Designing a minibinder against an MbcA/ParS/Xre antitoxin family protein

The target is an MbcA/ParS/Xre antitoxin family protein from uncultured Fluviicola sp.

Target sequence: MTLAEKGIYKTIPSRIDQSQILNILYHISNEGKSKLYFIALKSISEEDDKEISDWLGMTEKTYRNYRNEDRAVKSNLMEHLVMLISLFKHGIEVFGTSHQFKKWLTTSNFYFGNKEPENYIDTVSGIKFIDDRLTGIEFGDNA

Starting binder: GLSEEDKAELRRLLKRYERSSALLEIVENKAKASGKATDQQENAILTLKAIIRMAKKFIREILAQ

Backbone model:
């Protein structure tokens, strides 16, 4: 992981709230290094390009294009990307590794109507729902 | 601040969590070997492992202050 990628993890905290997200998106827009955030998601998730592209609602080719070249990114896509990075930071804090967090994401869960939490990862609202459950686990709350 | 008695209690609690982690590993290995673990059982194991991990982390942080 490069020094630039480590800086991204300092810019994007776990457990992002609504007041932080706007400031983060403005910083990233002014920075002009959007590809680093697509790379960072790949690095932290340790996931396949196909899976990441499915999460983001795009083709693998489009995802690779974003990862290979800085370009203008619509705010809703950048928000989704930032929320995913934040979610993975939190999930790794709770489960110890991305592998264990991903295993939990793909295991049917009563809290998610006996579906996999990953089914909700493709929207910002769904990510917040997953993140709320991570907080519950973190503090020993079974409800 | 925490008294030395409180710290000793936290160290004893930490050891109990460490033993629970070891037992949970055994339970996980048996469930895996059976080939019959349900998703509910797998989720319960993953969640318990995470809860114990976080409790141990929190206790260690308190003791390090």
């Amino acid at each position: 992981m490069t020094l630039a990628e480590k800086g991204i993890y300092k810019t994007i905290p776990s457990r992002i709230d609504q007041s932080q997200i706007l400031n983060i998106l403005y910083h990233i827009s002014n920075e002009g290094k959007s590809k680093l955030y697509f790379i960072a998601l790949k690095s932290i998730s340790e996931e396949d390009d196909k899976e990441i592209s499915d999460w983001l609602g795009m083709t693998e080719k489009t995802y690779r294009n974003y990862r290979n070249e800085d370009r203008a990114v619509k705010s809703n896509l950048m928000e989704h990307l930032v929320m995913l990075i934040s979610l993975f930071k939190h999930g790794i804090e709770v489960f110890g590794t991305s592998h264990q967090f991903k295993k939990w994401l793909t295991t049917s869960n009563f809290y998610f109507g006996n579906k996999e939490p990953e089914n909700y990862i493709d929207t910002v609202s769904g990510i917040k729902f997953i993140d709320d459950r991570l907080t519950g686990i973190e503090f020993g709350d079974n409800a | 601040g925490l008294s030395e008695e409180d710290k000793a209690e936290l160290r004893r609690l930490l050891k109990r969590y460490e033993r629970s982690s070891a037992l949970l590993e055994i339970v996980e290995n048996k469930a895996k070997a059976s080939g019959k673990a349900t998703d509910q059982q797998e989720n319960a194991i993953l969640t318990l492992k995470a809860i114990i991990r976080m409790a141990k982390k929190f206790i260690r942080e308190i003791l390090a202050q």

All structures and binding effects here are computed estimates that only experiments could confirm.

1. Binder Ala50, in helix 2, rests against target Val94 and Phe95. Is the p.Ala50Gly candidate a stronger binder than the starting design? Prediction: no, weaker. Glycine only grazes those residues and target Ile137, although binder Asn43 gains packing against target Asn109. In this background, the methyl group probably supplies useful hydrophobic contact.

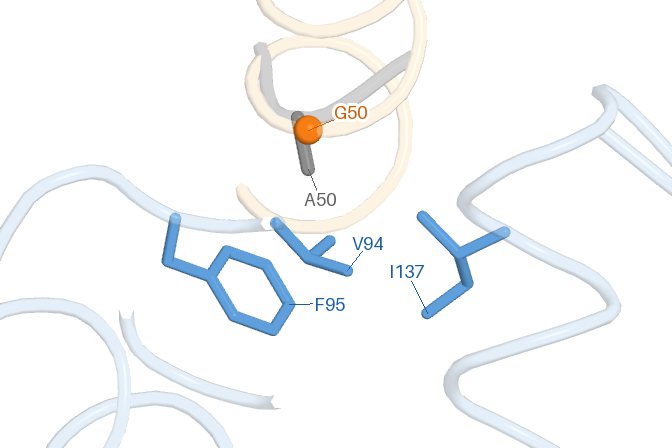
The site of p.Ala50Gly with target Val94, Phe95 and Ile137, showing the old side chain in gray, the new in orange and the target in blue. Dashes in these pictures mark polar contacts in a single prediction; a bond that most other predictions lack is treated as absent in the text.

2. Binder Asp39 hydrogen-bonds to target Ser108, while Ala44 has no lasting contact. What do p.Asp39Pro and p.Ala44Asp, together with p.Ala50Gly, do to binding? Prediction: they weaken it greatly. No reliable bound arrangement emerges, so contacts cannot explain the loss.

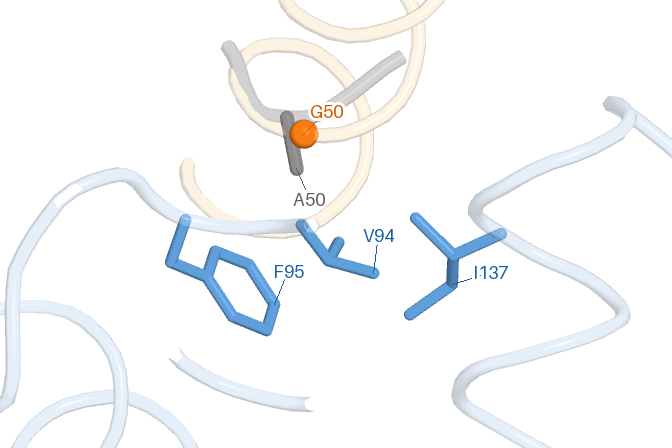
Mutation p.Ala50Gly with target Val94, Phe95 and Ile137.

3. Binder Glu42 brushes target Thr107, Asn43 hydrogen-bonds to target Trp104 and Asn109, and Met54 lies against target Val94 and Glu138. Does a candidate with p.Glu42Val, p.Asn43Gly and p.Met54Gln outperform the starting design? Prediction: no, it underperforms badly. Its placement is uncertain. Lost hydrogen bonds, poorer packing and a more flexible helix could all contribute.

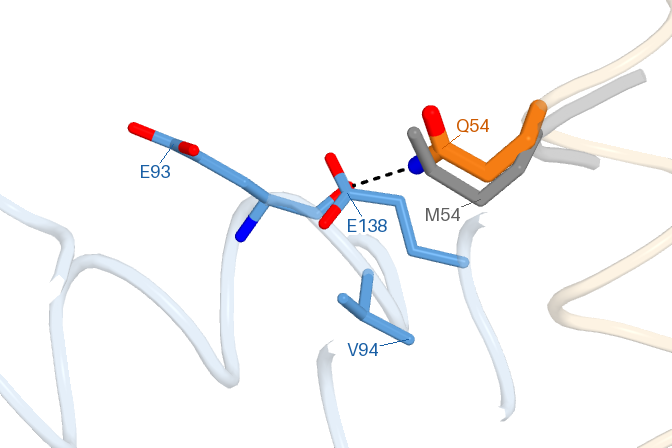
Mutation p.Met54Gln with target Glu93, Val94 and Glu138.

4. Binder Lys32, in helix 1, makes no regular contact with the target. Should we worry about combining p.Lys32Ala with p.Asp39Pro and p.Ala50Gly, at the positions facing target Ser108 and Val94/Phe95? Prediction: no, binding improves greatly. All three mutations carry forward in the best design so far. Ala32 stays clear of the target, and Pro39 and Gly50 touch it only lightly. However, binder Arg16 now hydrogen-bonds to the backbone of target Phe139 and packs against Phe139 and Gly140. The binder may settle differently, bringing helix 1 into play, but no single mutation can take the credit.

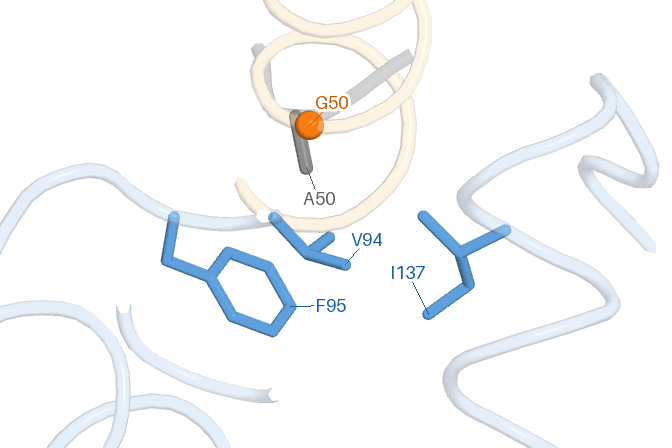
Mutation p.Ala50Gly with target Val94, Phe95 and Ile137.

5. Binder Glu42 now forms a salt bridge with target Lys103, and Leu46 sits against target Lys103 and Trp104. Binder Arg53 hydrogen-bonds to the backbone of target Glu93 and lies along Phe95 and Gly96. Which binds more strongly, the best design so far or a candidate with p.Glu42Lys, p.Leu46Ile and p.Arg53Lys? Prediction: the best design so far, by a wide margin. The candidate has no dependable placement. Charge reversal, altered branching and the lost guanidinium group are all possible causes.

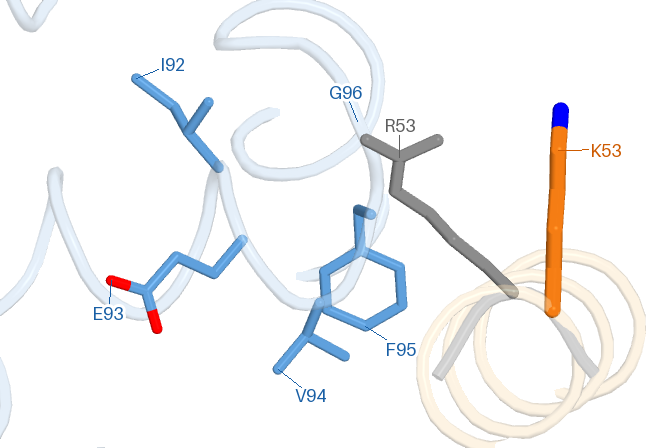
Mutation p.Arg53Lys, overlaid on the earlier design's pose, with target Ile92 through Gly96.

6. Binder Arg16 reaches from helix 1 to target Phe139 and Gly140. What would you anticipate from p.Arg16Pro? Prediction: a decline in binding. Proline just skims Gly140, and binder Ile51 loses contact with target Asn142. The missing hydrogen bond is a likely cause, and proline may also strain the helix.

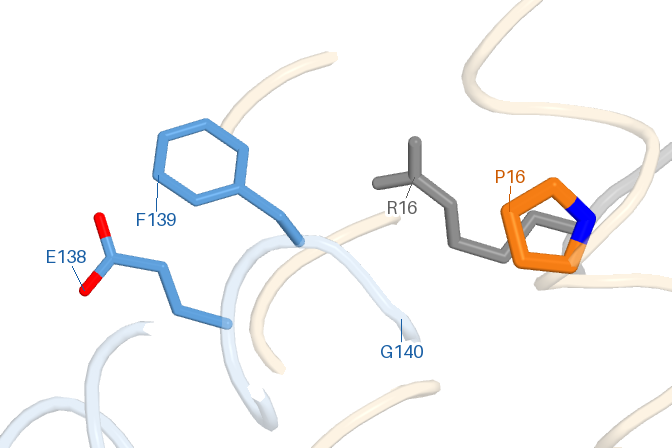
Mutation p.Arg16Pro with target Glu138, Phe139 and Gly140.

7. Binder Ile51 nestles against target Ile137, Gly140 and Asn142, between the sites held by binder Arg16 and Met54. Is a candidate with p.Arg16Ser, p.Ile51Arg and p.Met54Glu a stronger binder than the best design so far? Prediction: no, much weaker. No convincing complex forms. Serine may be too short, arginine too bulky, and glutamate unwelcome beside target Glu138.

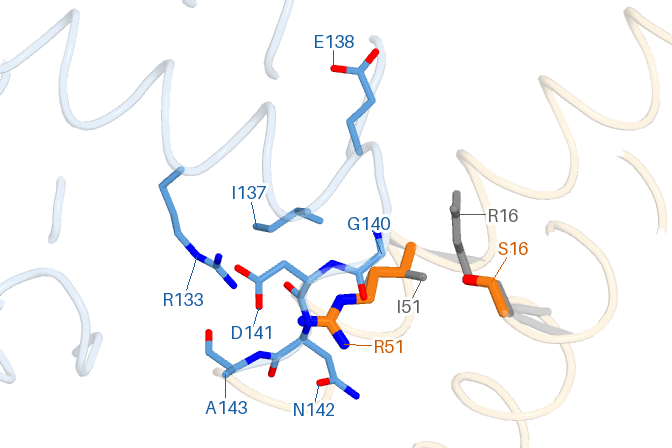
Mutations p.Ile51Arg and p.Arg16Ser, overlaid on the earlier design's pose, with target residues including Ile137, Gly140 and Asn142.

8. Binder Glu42 pairs with target Lys103, Asn43 hydrogen-bonds to target Asn109, and Ile51 covers target Ile137, Gly140 and Asn142. What do p.Glu42Asp, p.Asn43Phe and p.Ile51Val do to binding? Prediction: they weaken it sharply. Asp42 loses the salt bridge, and Val51 retains only Ile137. Phe43 trades its hydrogen bond for packing on target Trp104, Thr107 and Asn109, while binder Thr47 gains a hydrogen bond to Trp104. These gains apparently cannot cover the combined losses.

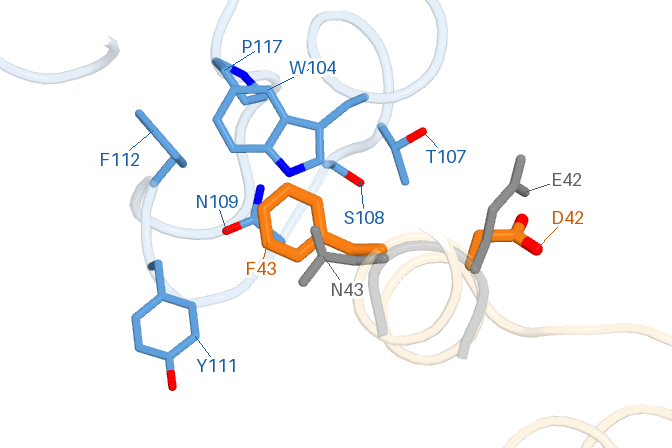
Mutations p.Asn43Phe and p.Glu42Asp with target residues including Trp104, Thr107 and Asn109.

9. Binder Arg12, a helical turn from Arg16, has no persistent target contact. Does p.Arg12Lys outperform the best design so far? Prediction: no, it falls far short. Lys12 also stays off the target, yet Arg16 loses its hold on target Phe139 and Gly140. Arg12 may help position its neighbor, though the contacts do not show how.

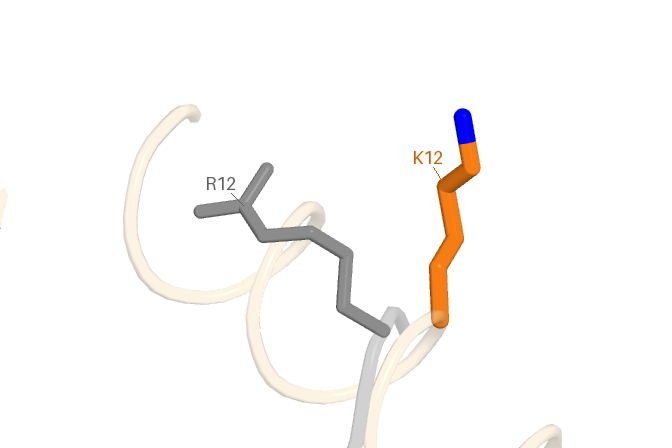
Mutation p.Arg12Lys, with the old binder overlaid on the new pose and no target residue near enough to draw.

10. Binder Glu42 bridges to target Lys103 and leans on Thr107. Should we worry about p.Glu42Lys alone? Prediction: yes, binding worsens greatly. The binder finds no clear placement. Removing the acid probably costs a useful attraction, and lysine may add repulsion from Lys103. This mutation could be enough to explain candidate 5.

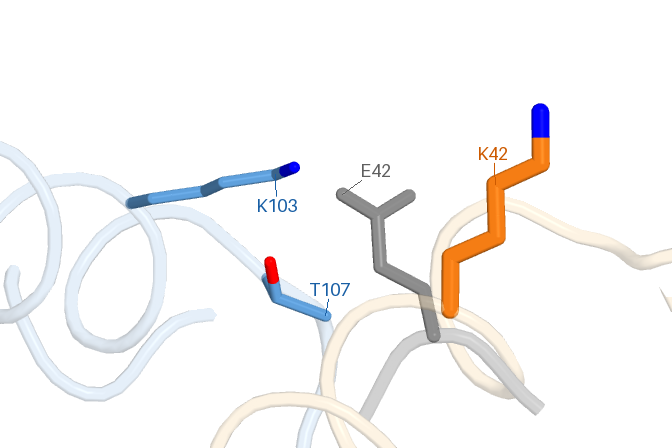
Mutation p.Glu42Lys, overlaid on the earlier design's pose, with target Lys103 and Thr107.

11. Near Arg16's contact with target Phe139, binder Leu23 grazes target Asn142 and binder Phe58 packs against target Glu138 and Phe139. How does a candidate with p.Arg16Asp, p.Leu23Ala and p.Phe58Ala rank against the best design so far? Prediction: it binds far more weakly. None of the new residues keeps a steady contact, suggesting that these shorter side chains together let go of the target's C-terminal region.

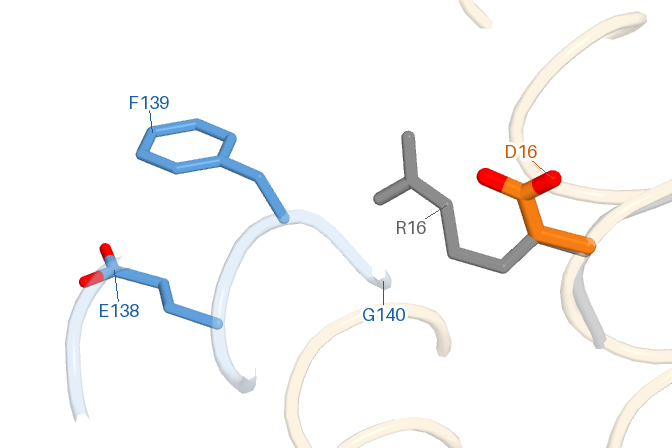
Mutation p.Arg16Asp with target Glu138, Phe139 and Gly140.

12. Binder Arg16 offers both packing and a hydrogen bond at target Phe139. What would you expect from p.Arg16Leu? Prediction: a drop in binding. Leucine packs only against target Gly140, and binder Phe58 loses Phe139. Leucine suits a helix, so this result and the proline result together point to arginine's reach and hydrogen bonding.

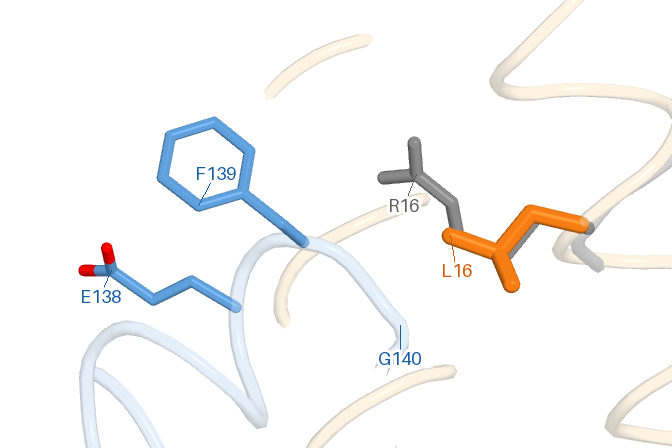
Mutation p.Arg16Leu with target Glu138, Phe139 and Gly140.

13. Binder Ile51 meets target Ile137, Gly140 and Asn142 through packing alone. Is p.Ile51Thr a stronger binder than the best design so far? Prediction: yes, stronger. It carries forward as the new best design so far. Threonine hydrogen-bonds to Asn142 and the Ile137 backbone while still resting on Gly140. Its hydroxyl apparently satisfies polar groups that isoleucine could only cover, outweighing binder Phe58's lost packing on target Glu138 and Phe139.

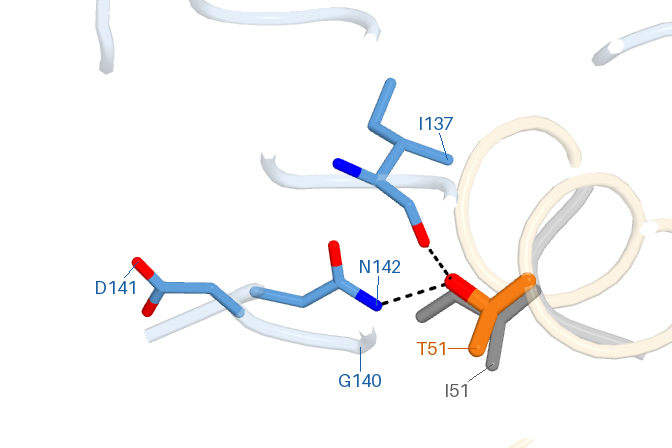
Mutation p.Ile51Thr with target Ile137, Gly140, Asp141 and Asn142.

14. In this design, binder Glu42 only brushes target Thr107. What does p.Glu42Ile do to binding? Prediction: it weakens it severely. The candidate has no trustworthy placement. So light a contact does not explain the loss, but glutamate's charge may still matter near target Lys103.

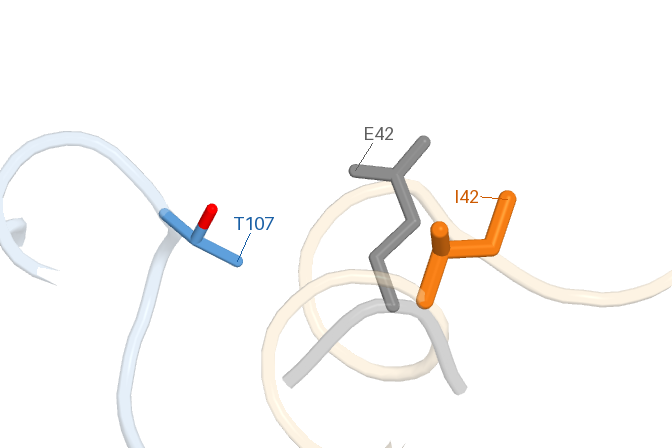
Mutation p.Glu42Ile, overlaid on the earlier design's pose, with target Thr107.

15. Binder Arg16, Thr51 and Arg53 hydrogen-bond to the target backbone at Phe139, Ile137 and Glu93, respectively. Does a candidate with p.Arg16Met, p.Thr51Ile and p.Arg53Phe outperform the best design so far? Prediction: no, it binds much less well. How it would sit is unresolved. None of these nonpolar side chains can donate those hydrogen bonds, a plausible shared cause.

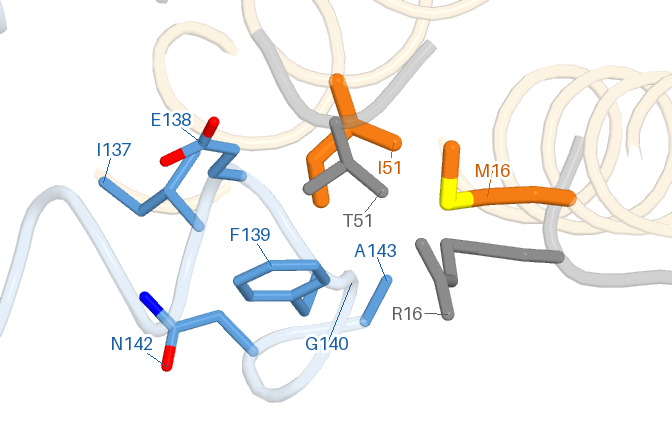
Mutations p.Arg16Met and p.Thr51Ile with target residues including Ile137, Phe139, Gly140 and Asn142.

16. Binder Thr51 hydrogen-bonds to target Ile137 and Asn142. Should p.Thr51Leu worry us? Prediction: yes, binding deteriorates markedly. Leucine packs against target Ile137, Gly140 and Ala143 but makes neither hydrogen bond. As the comparison with isoleucine suggests, this site seems to value a small polar group over hydrophobic bulk.

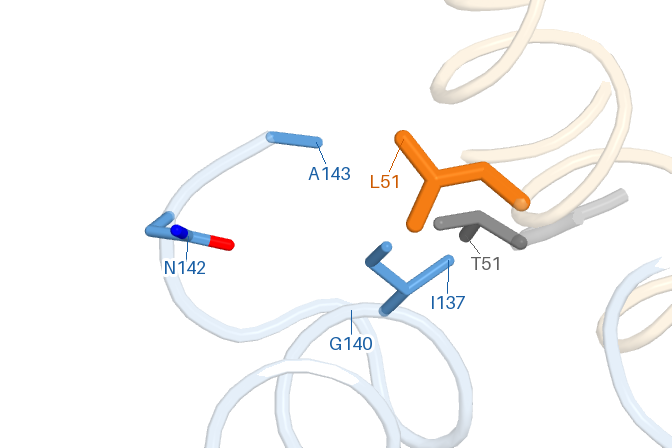
Mutation p.Thr51Leu with target Ile137, Gly140, Asn142 and Ala143.

17. Binder Asn43 hydrogen-bonds to target Trp104 and Asn109, while Arg16 and Arg53 hold the target backbone. Which binds more strongly, a candidate with p.Arg16Leu, p.Asn43Pro and p.Arg53Val, or the best design so far? Prediction: the best design so far, by a long way. No credible binding arrangement appears. All three mutations remove hydrogen-bonding groups, and proline may distort helix 2.

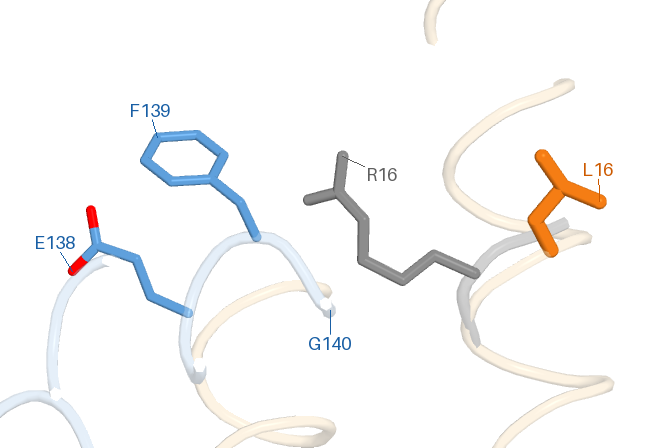
Mutation p.Arg16Leu, overlaid on the earlier design's pose, with target Glu138, Phe139 and Gly140.

18. Binder Pro39 skims target Thr107 and Ser108, Glu42 skims Thr107, and Asn43 bonds to target Trp104 and Asn109. What would you anticipate from p.Pro39Asp, p.Glu42Ile and p.Asn43Asp? Prediction: a steep decline in binding. The placement is again uncertain. Since p.Glu42Ile is damaging alone, we learn little about the two aspartates.

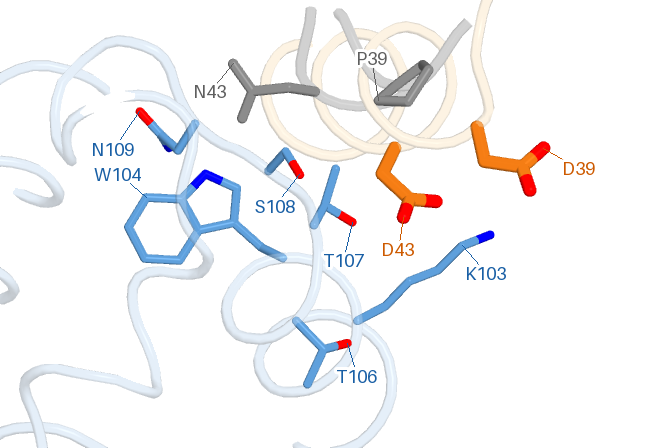
Mutations p.Asn43Asp and p.Pro39Asp, overlaid on the earlier design's pose, with target residues including Trp104, Ser108 and Asn109.

The best design overall is candidate 13, carrying p.Lys32Ala, p.Asp39Pro, p.Ala50Gly and p.Ile51Thr. It is predicted to bind far better than the starting design, with a confidently modelled interface.

Final binder: GLSEEDKAELRRLLKRYERSSALLEIVENKAAASGKATPQQENAILTLKGTIRMAKKFIREILAQ

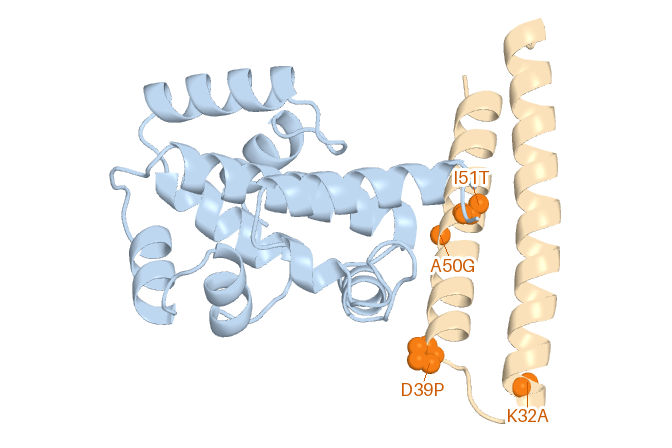
The final complex, with the target pale blue, the binder pale orange and side chains that differ from the start as orange spheres.

What does this target want from a binder? The predictions favor hydrogen-bond donors facing its exposed backbone: a long arginine at binder position 16 for target Phe139, and a compact threonine at 51 for target Ile137 and the nearby Asn142. They also favor keeping binder Glu42 and Arg12, whose importance exceeds their visible contacts. Binder Ala32, Pro39 and Gly50 are supported only as a set, since Gly50 alone is unfavorable.

Helix 2 supplies the rest of the modelled interface, although these positions are never mutated singly. Polar Asn43 bonds to target Trp104 and Asn109, while Leu46, Thr47 and Met54 pack around target Trp104, Ile137 and Val94. Basic Arg53 and Lys57 engage the backbone and the charge of target Glu93, respectively. The predictions argue against lysine at binder position 12, lysine or isoleucine at 42, and nonpolar side chains in place of Arg16 or Thr51.